# Nanobody design against the nickel-responsive regulator

The binder covers a patch of the nickel-responsive regulator made of helical segments, a short loop and a little strand, where acidic side chains lie among nonpolar ones. All structures and binding outcomes here are predicted, and none is measured.

Target sequence: MQRLTISLDDRLAAELDELMRLRGYSSRSEAFRDMLRRDLGQQAAAADPEAPFIAVLSYVYDHHERQLATRLTELQHDHHELTVSTMHAHLSHDECVETAILRGPLGVLTDFAQSVIAQTGVRHGSINLVPLDAPAARDAKKITVHAAMTAEHGRAGDREQGHRHPHKHAHKHA

Starting nanobody: QVQLVESGGGLVQAEGSLRLSCLVSGDVSKAYILGWYRQAPGKQREFVARINHHDTTKYADSVRGRFTISKDNSKKTLYLQMGSLQPEDTAVYYCRLLTAREYWGQGTQVTVSS

This is the structural model for those sequences.
Amino acid sequence: MQRLTISLDDRLAAELDELMRLRGYSSRSEAFRDMLRRDLGQQAAAADPEAPFIAVLSYVYDHHERQLATRLTELQHDHHELTVSTMHAHLSHDECVETAILRGPLGVLTDFAQSVIAQTGVRHGSINLVPLDAPAARDAKKITVHAAMTAEHGRAGDREQGHRHPHKHAHKHA
Amino acid sequence: QVQLVESGGGLVQAEGSLRLSCLVSGDVSKAYILGWYRQAPGKQREFVARINHHDTTKYADSVRGRFTISKDNSKKTLYLQMGSLQPEDTAVYYCRLLTAREYWGQGTQVTVSS
Repeated sequence: MQRLTISLDDRLAAELDELMRLRGYSSRSEAFRDMLRRDLGQQAAAADPEAPFIAVLSYVYDHHERQLATRLTELQHDHHELTVSTMHAHLSHDECVETAILRGPLGVLTDFAQSVIAQTGVRHGSINLVPLDAPAARDAKKITVHAAMTAEHGRAGDREQGHRHPHKHAHKHA
Repeated sequence: QVQLVESGGGLVQAEGSLRLSCLVSGDVSKAYILGWYRQAPGKQREFVARINHHDTTKYADSVRGRFTISKDNSKKTLYLQMGSLQPEDTAVYYCRLLTAREYWGQGTQVTVSS
């Protein structure tokens, strides 16, 4: 285990402590490791548009907006093979939340998600990306040391130091 | 269903050029990645070039500057313009479509003679 010392200005340190309290982290180290794992997972994914992912897409819309409902239906139909499952819930008389669990290549998933979120009348759109780790598991293991060094020198464009992400064809995980 | 049919392969002299085509038929997702791969005898299939639906491209280092990938959406056709061909470019070239699923064509032979 490596030890890391980080200096934060007083305002940022107070914001971290508030975040820890709201989210229930028991230590700054736990919070930092969790935030770092999420960021590194997203960075690794952004490097390879063919990498297999799960995406959880959520958004809110008014189901009485006929043109919007039609456009959303057409988008989902045009990309139906990505869908693992969907959940639809009523928040009020007028508003629905939809959540879709999607599977596919990162570039395809993010493009579909953006096309949904960009629809006029769609609100609170978000996507959570979870890499599927068929033969690329080693990418997550290599990142830890470089992130520690970058934190000590302040932030510069350190993503070039990122570990090589194997570009694997989706057919290998079938 | 989706089908990919390659054409345009053949025998060509070193330093020559060739254009491969891949006709994509069927109901295809609006978001996709199309690509060319090749396999020389006794070797693993390797990446050559790819293009997504927004025309963003990537090339293998071994072909950068010599090959150009493009597509024509109205004809549903993917192209690979190959220039400055060398004997090491000899392979079966495959068209690949990646959506939620992966689709391959049957391949087309390219042979570059010295």

Numbering is sequential along each chain and follows no antibody scheme. All mutations are in the binder. Each candidate is made from, and compared with, the best design so far, called the parent sequence.

1. S29N and I33L both lie in CDR1. S29 grazes target D78, H79 and E81, while I33 rests against target P49. The double variant is predicted to bind about as strongly as the parent sequence, which stays in place. N29 brushes only D78, and L33 keeps the P49 contact, as suits a similar nonpolar side chain. The binder shifts, bringing its A31 against target F112 and breaking the hydrogen bond from its H53 to target D111. Gain and loss may cancel.

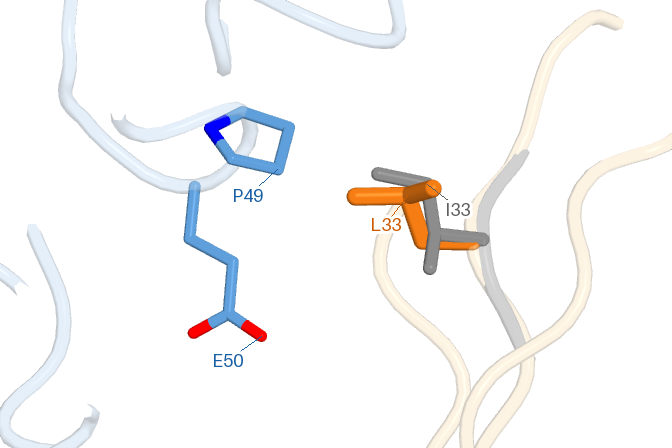
Close-up of I33L near P49 and E50, with the old binder laid onto the new pose, the old side chain gray, the new one orange and target residues blue. Here and below, any dashes link polar atoms that lie close in one sampled model; the discussion ignores those that don't recur across predictions.

2. R96N replaces a CDR3 arginine that forms a salt bridge with target E50. Predicted binding is diminished, and the mutation is dropped. The variant cannot be placed on the target with confidence, so its contacts are unknown. Asparagine is shorter and uncharged, and probably cannot stand in for arginine opposite the glutamate.

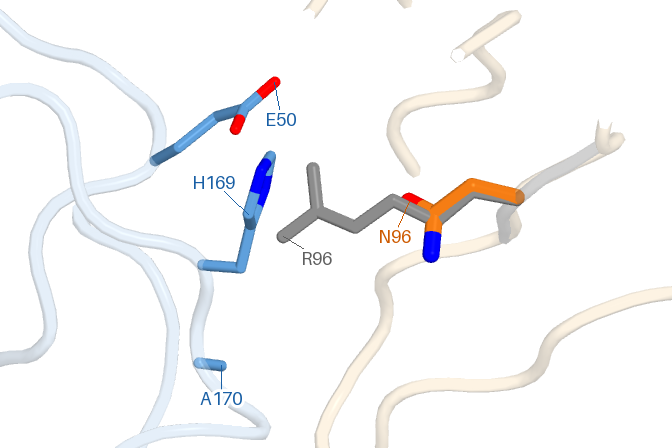
Close-up of R96N with target E50, H169 and A170, the variant laid onto the earlier design's pose.

3. A100Y puts an aromatic ring in place of the CDR3 methyl group that sits against target E81 and L82. Should it be adopted, the target is expected to be held more weakly, so the parent sequence stands. No reliable binding arrangement emerges. A site that accommodates alanine may lack room for anything much larger.

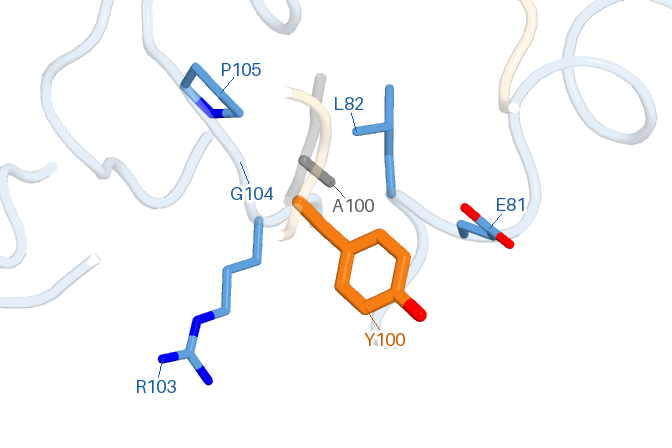
Close-up of A100Y with target E81, L82, R103, G104 and P105.

4. T99I alters the neighboring CDR3 residue, which hydrogen-bonds to target E81. After this mutation, the binder is predicted to hold the target more loosely than the parent sequence does, and T99 stays. The variant's placement is uncertain. Isoleucine keeps the branched shape of threonine but lacks its hydroxyl, so it plausibly leaves the glutamate without a polar partner.

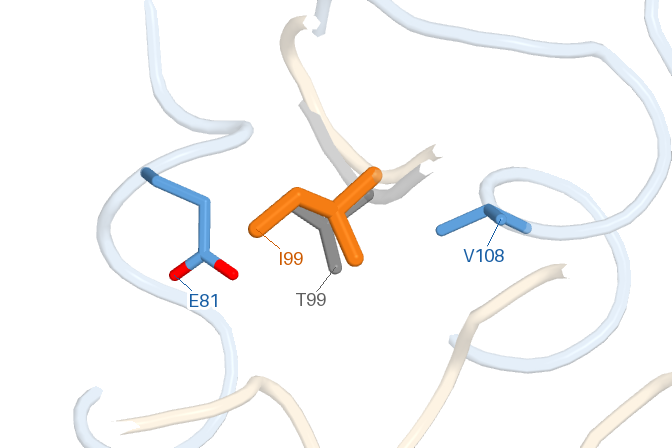
Close-up of T99I with target E81 and V108.

5. K30S shortens a CDR1 lysine that lies against target D78. The K30S variant is predicted to bind more strongly, and it becomes the parent sequence. S30 hydrogen-bonds to D78 and H79, with its backbone also bonding to D78. As the binder shifts, its S29 settles against D78 and H79 and its R101 against target E81, while its A31 and H54 lose their contacts with target D111. Lysine looks like a natural partner for aspartate, but it makes no salt bridge here, and a small hydroxyl side chain may let the loop sit closer.

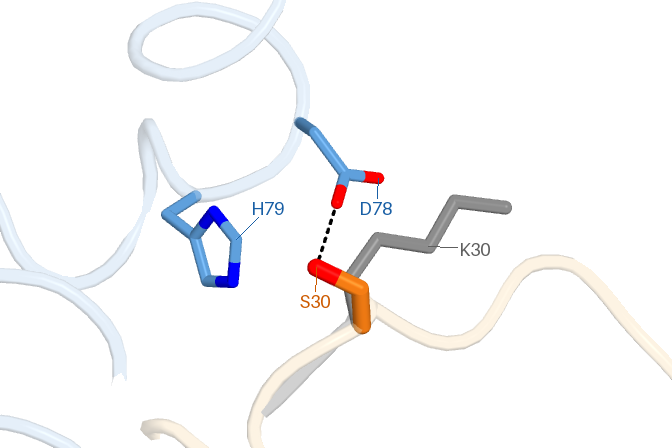
Close-up of K30S with target D78 and H79, the old binder laid onto the new pose.

6. A100N places an amide at the CDR3 alanine that touches target E81 and L82. Predicted binding is greatly diminished, and the mutation is discarded. The modelled complex is too uncertain to read contacts from. Asparagine and tyrosine are both larger than alanine and both carry polar groups, so crowding or the burial of a polar group beside L82 could account for both results.

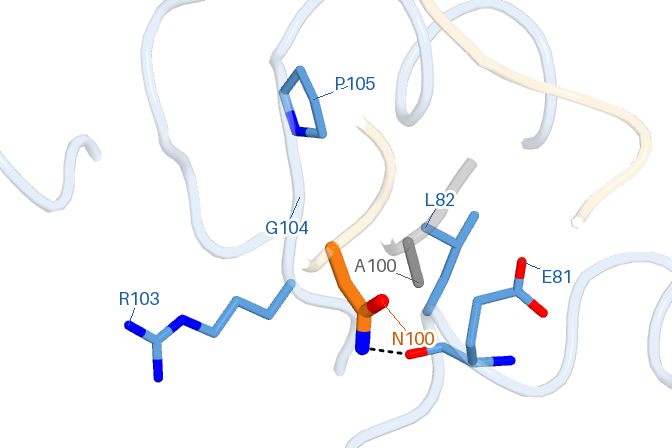
Close-up of A100N with target E81, L82, R103, G104 and P105.

7. T56L changes a CDR2 residue with no consistent target contact. With leucine there, the target is expected to be held about equally tightly, and the parent sequence is kept. L56 finds no lasting partner either, which fits a position outside the interface. The binder does adopt a different pose, which the contacts do not explain.

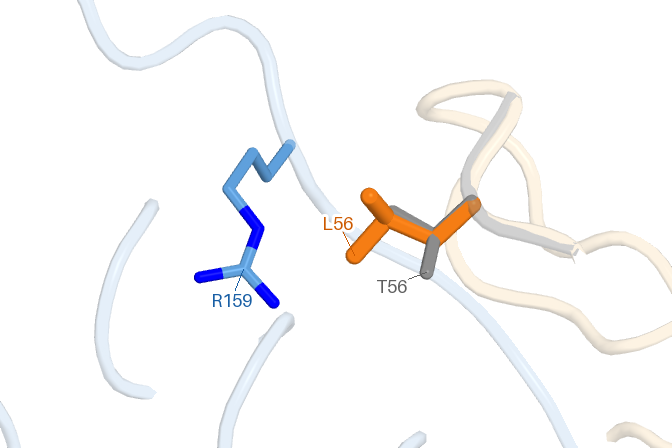
Close-up of T56L with target R159, the old binder laid onto the new pose.

8. S29Y and R96N come together. In the parent sequence, S29 lies against target D78 and H79, and R96 forms its salt bridge with target E50. After both mutations, the modelled hold on the target is far looser, and neither is retained. No dependable pose is found. R96N is unfavorable by itself in candidate 2 and probably contributes again. Tyrosine may also crowd CDR1, but its share cannot be separated.

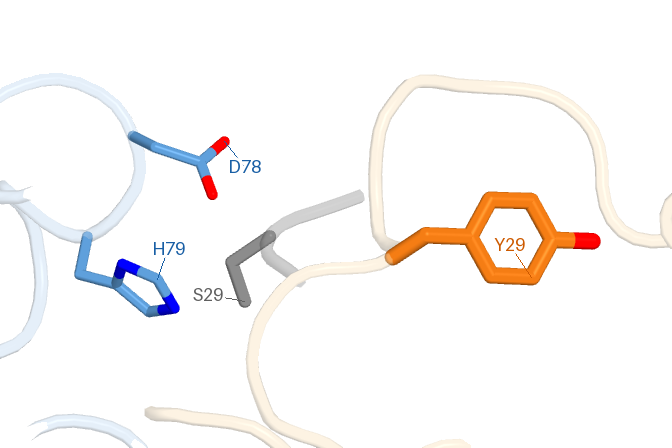
Close-up of S29Y with target D78 and H79, the variant laid onto the earlier design's pose.

9. D55Q changes a CDR2 residue with no regular target contact, and R101I replaces a CDR3 arginine that lies along target E81 and forms a salt bridge with it. This variant is predicted to bind far less strongly and is set aside. Q55 stays out of contact, while I101 touches E81 but cannot pair with its charge. The binder shifts, and its S30 loses a hydrogen bond to target D78. The missing salt bridge is the likeliest cause, although neither mutation is tested alone.

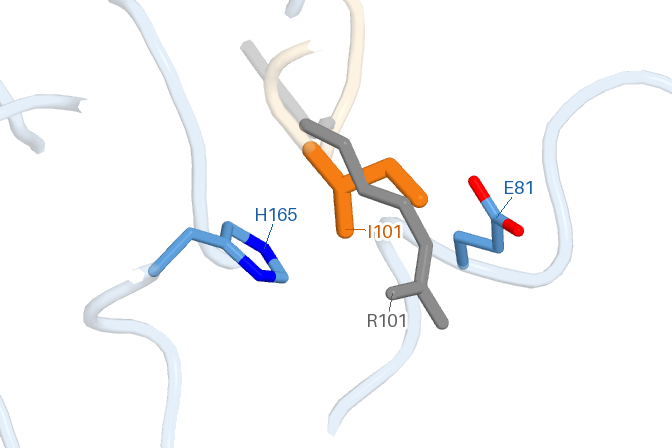
Close-up of R101I with target E81 and H165.

10. A31I enlarges a CDR1 residue that touches target V108 and hydrogen-bonds through its backbone to target H79. Alongside it, K58D reverses a CDR2 charge that has no stable target contact. Predicted binding is enhanced, and both mutations enter the parent sequence. I31 gives up the backbone bond but nestles against H79, V108, D111 and F112, while D58 remains out of contact. In the shifted pose, binder I33 reaches V108 and binder R50 meets target E50. Binder S29 trades its packing against target D78 and H79 for a hydrogen bond to H79, and S30 loses its backbone bond to D78. Filling the partly hydrophobic hollow by V108 and F112 is a plausible reason for the gain, but a contribution from K58D cannot be excluded.

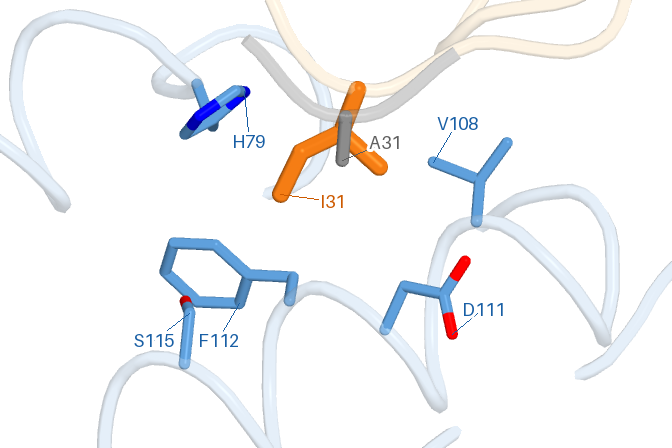
Close-up of A31I with target H79, V108, D111, F112 and S115.

11. L98F and R101N both lie in CDR3, where L98 rests against target E50 and P105 and R101 forms the salt bridge with target E81. Should the pair be adopted, the target is predicted to be held more weakly, so the parent sequence is unchanged. F98 touches the same residues as leucine, and N101 makes a hydrogen bond to E81 in place of the salt bridge. As in candidate 9, a neutral residue at 101 accompanies the decline, though the phenylalanine could also be responsible.

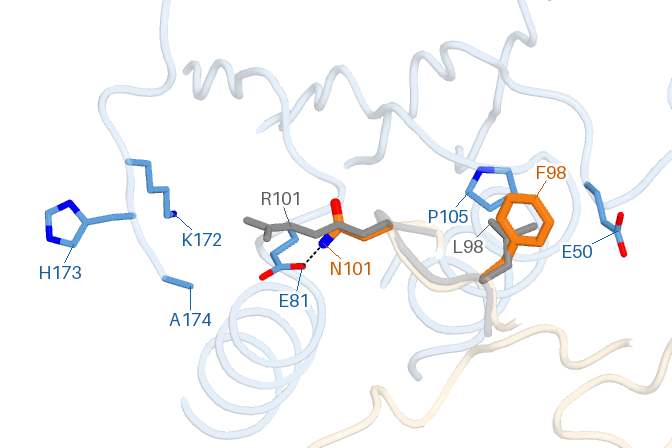
Close-up of L98F and R101N with target E50, E81, P105, K172, H173 and A174.

12. S30D is combined with L98F. S30 now hydrogen-bonds to target H79, and L98 contacts target E50 and P105. After these mutations, the binder is expected to grip more loosely than the parent sequence, and both are dropped. D30 and F98 keep the same partners, so the contacts do not explain the result. Aspartate near target D78 could be repelled, or the ring at 98 could fit less well.

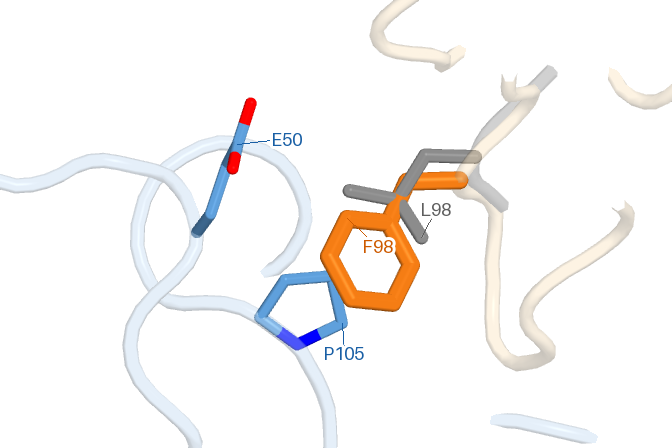
Close-up of L98F with target E50 and P105.

13. N52A trims a CDR2 asparagine that only skims target D111. The N52A variant is predicted to bind less strongly, so N52 remains. A52 has no persistent target contact, and binder S29 goes from hydrogen bonding with target H79 to simply resting against it. The asparagine may help shape CDR2 or position the binder, which would make it more useful than its faint contact suggests.

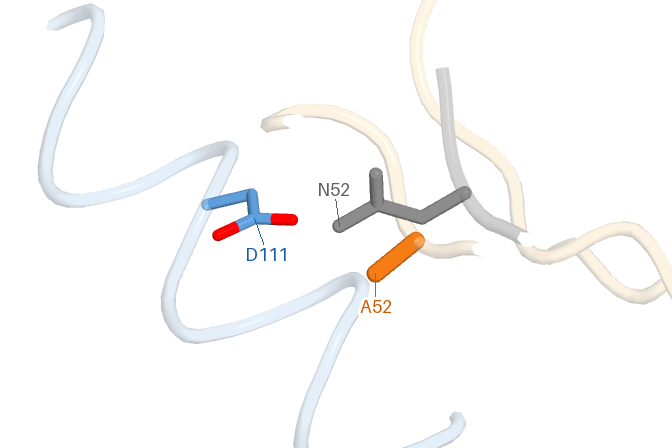
Close-up of N52A with target D111.

14. S29P replaces the CDR1 serine that hydrogen-bonds to target H79. Predicted binding is enhanced, and this variant becomes the parent sequence. P29 lies against H79, and binder I31 gains the backbone hydrogen bond to H79 that A31 once made. Proline restricts the backbone, so it may hold CDR1 in a shape suited to this histidine, outweighing the loss of the serine's bond.

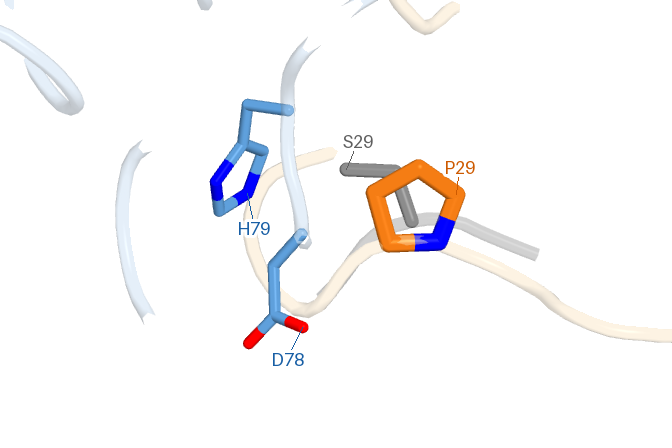
Close-up of S29P with target D78 and H79.

15. Y32K changes a CDR1 tyrosine in marginal contact with target V108, and L98F replaces the leucine against target E50 and P105. With both adopted, the target is expected to be held more weakly, and the parent sequence is retained. K32 and F98 keep the same partners, but binder H53 loses its hydrogen bond to target D111 and binder R101 no longer packs along target E81. Either mutation might disturb the loops. Every candidate containing L98F fares worse, which casts suspicion on it, but it is never tested alone.

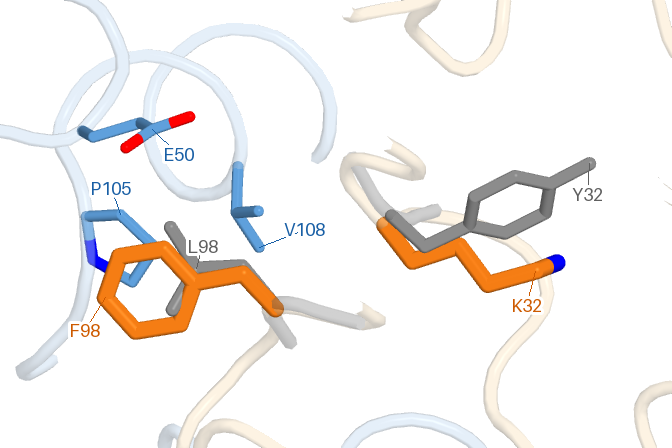
Close-up of L98F and Y32K with target E50, P105 and V108.

The best design overall is candidate 14, which carries S29P, K30S, A31I and K58D. Its interface is modelled with confidence, and it is predicted to bind far better than the starting nanobody.

Final sequence: QVQLVESGGGLVQAEGSLRLSCLVSGDVPSIYILGWYRQAPGKQREFVARINHHDTTDYADSVRGRFTISKDNSKKTLYLQMGSLQPEDTAVYYCRLLTAREYWGQGTQVTVSS

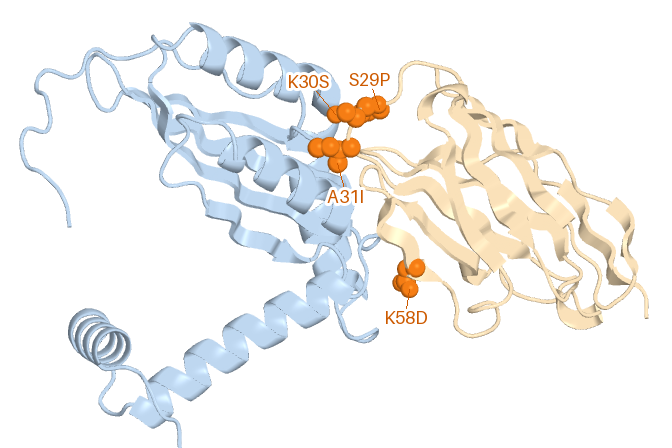
The whole final complex, with the target pale blue, the binder pale orange and the side chains that differ from the start as orange spheres.

Against this target, the predictions favor a CDR1 fitted closely around H79: proline at binder position 29, a small hydrogen-bonding serine at 30, and isoleucine at 31 reaching target V108 and F112. The evidence for isoleucine comes only from its pairing with K58D. An aliphatic residue at binder position 33 covers target P49.

The acidic side chains are best met with positive or hydrogen-bonding partners. Binder R96 and R50 form salt bridges with target E50, which also takes a hydrogen bond from framework Y37. Binder R101 pairs with target E81, and binder H53 bonds to target D111. In CDR3, the predictions also favor leucine at 98 against target P105, threonine over isoleucine at 99, and a small alanine at 100 against target L82.

The changes to avoid on this evidence are removing the charge at binder position 96, putting larger or polar residues at 100, and trimming N52 to alanine. Neutral residues at 101 and phenylalanine at 98 also look unfavorable, though both appear only alongside other mutations.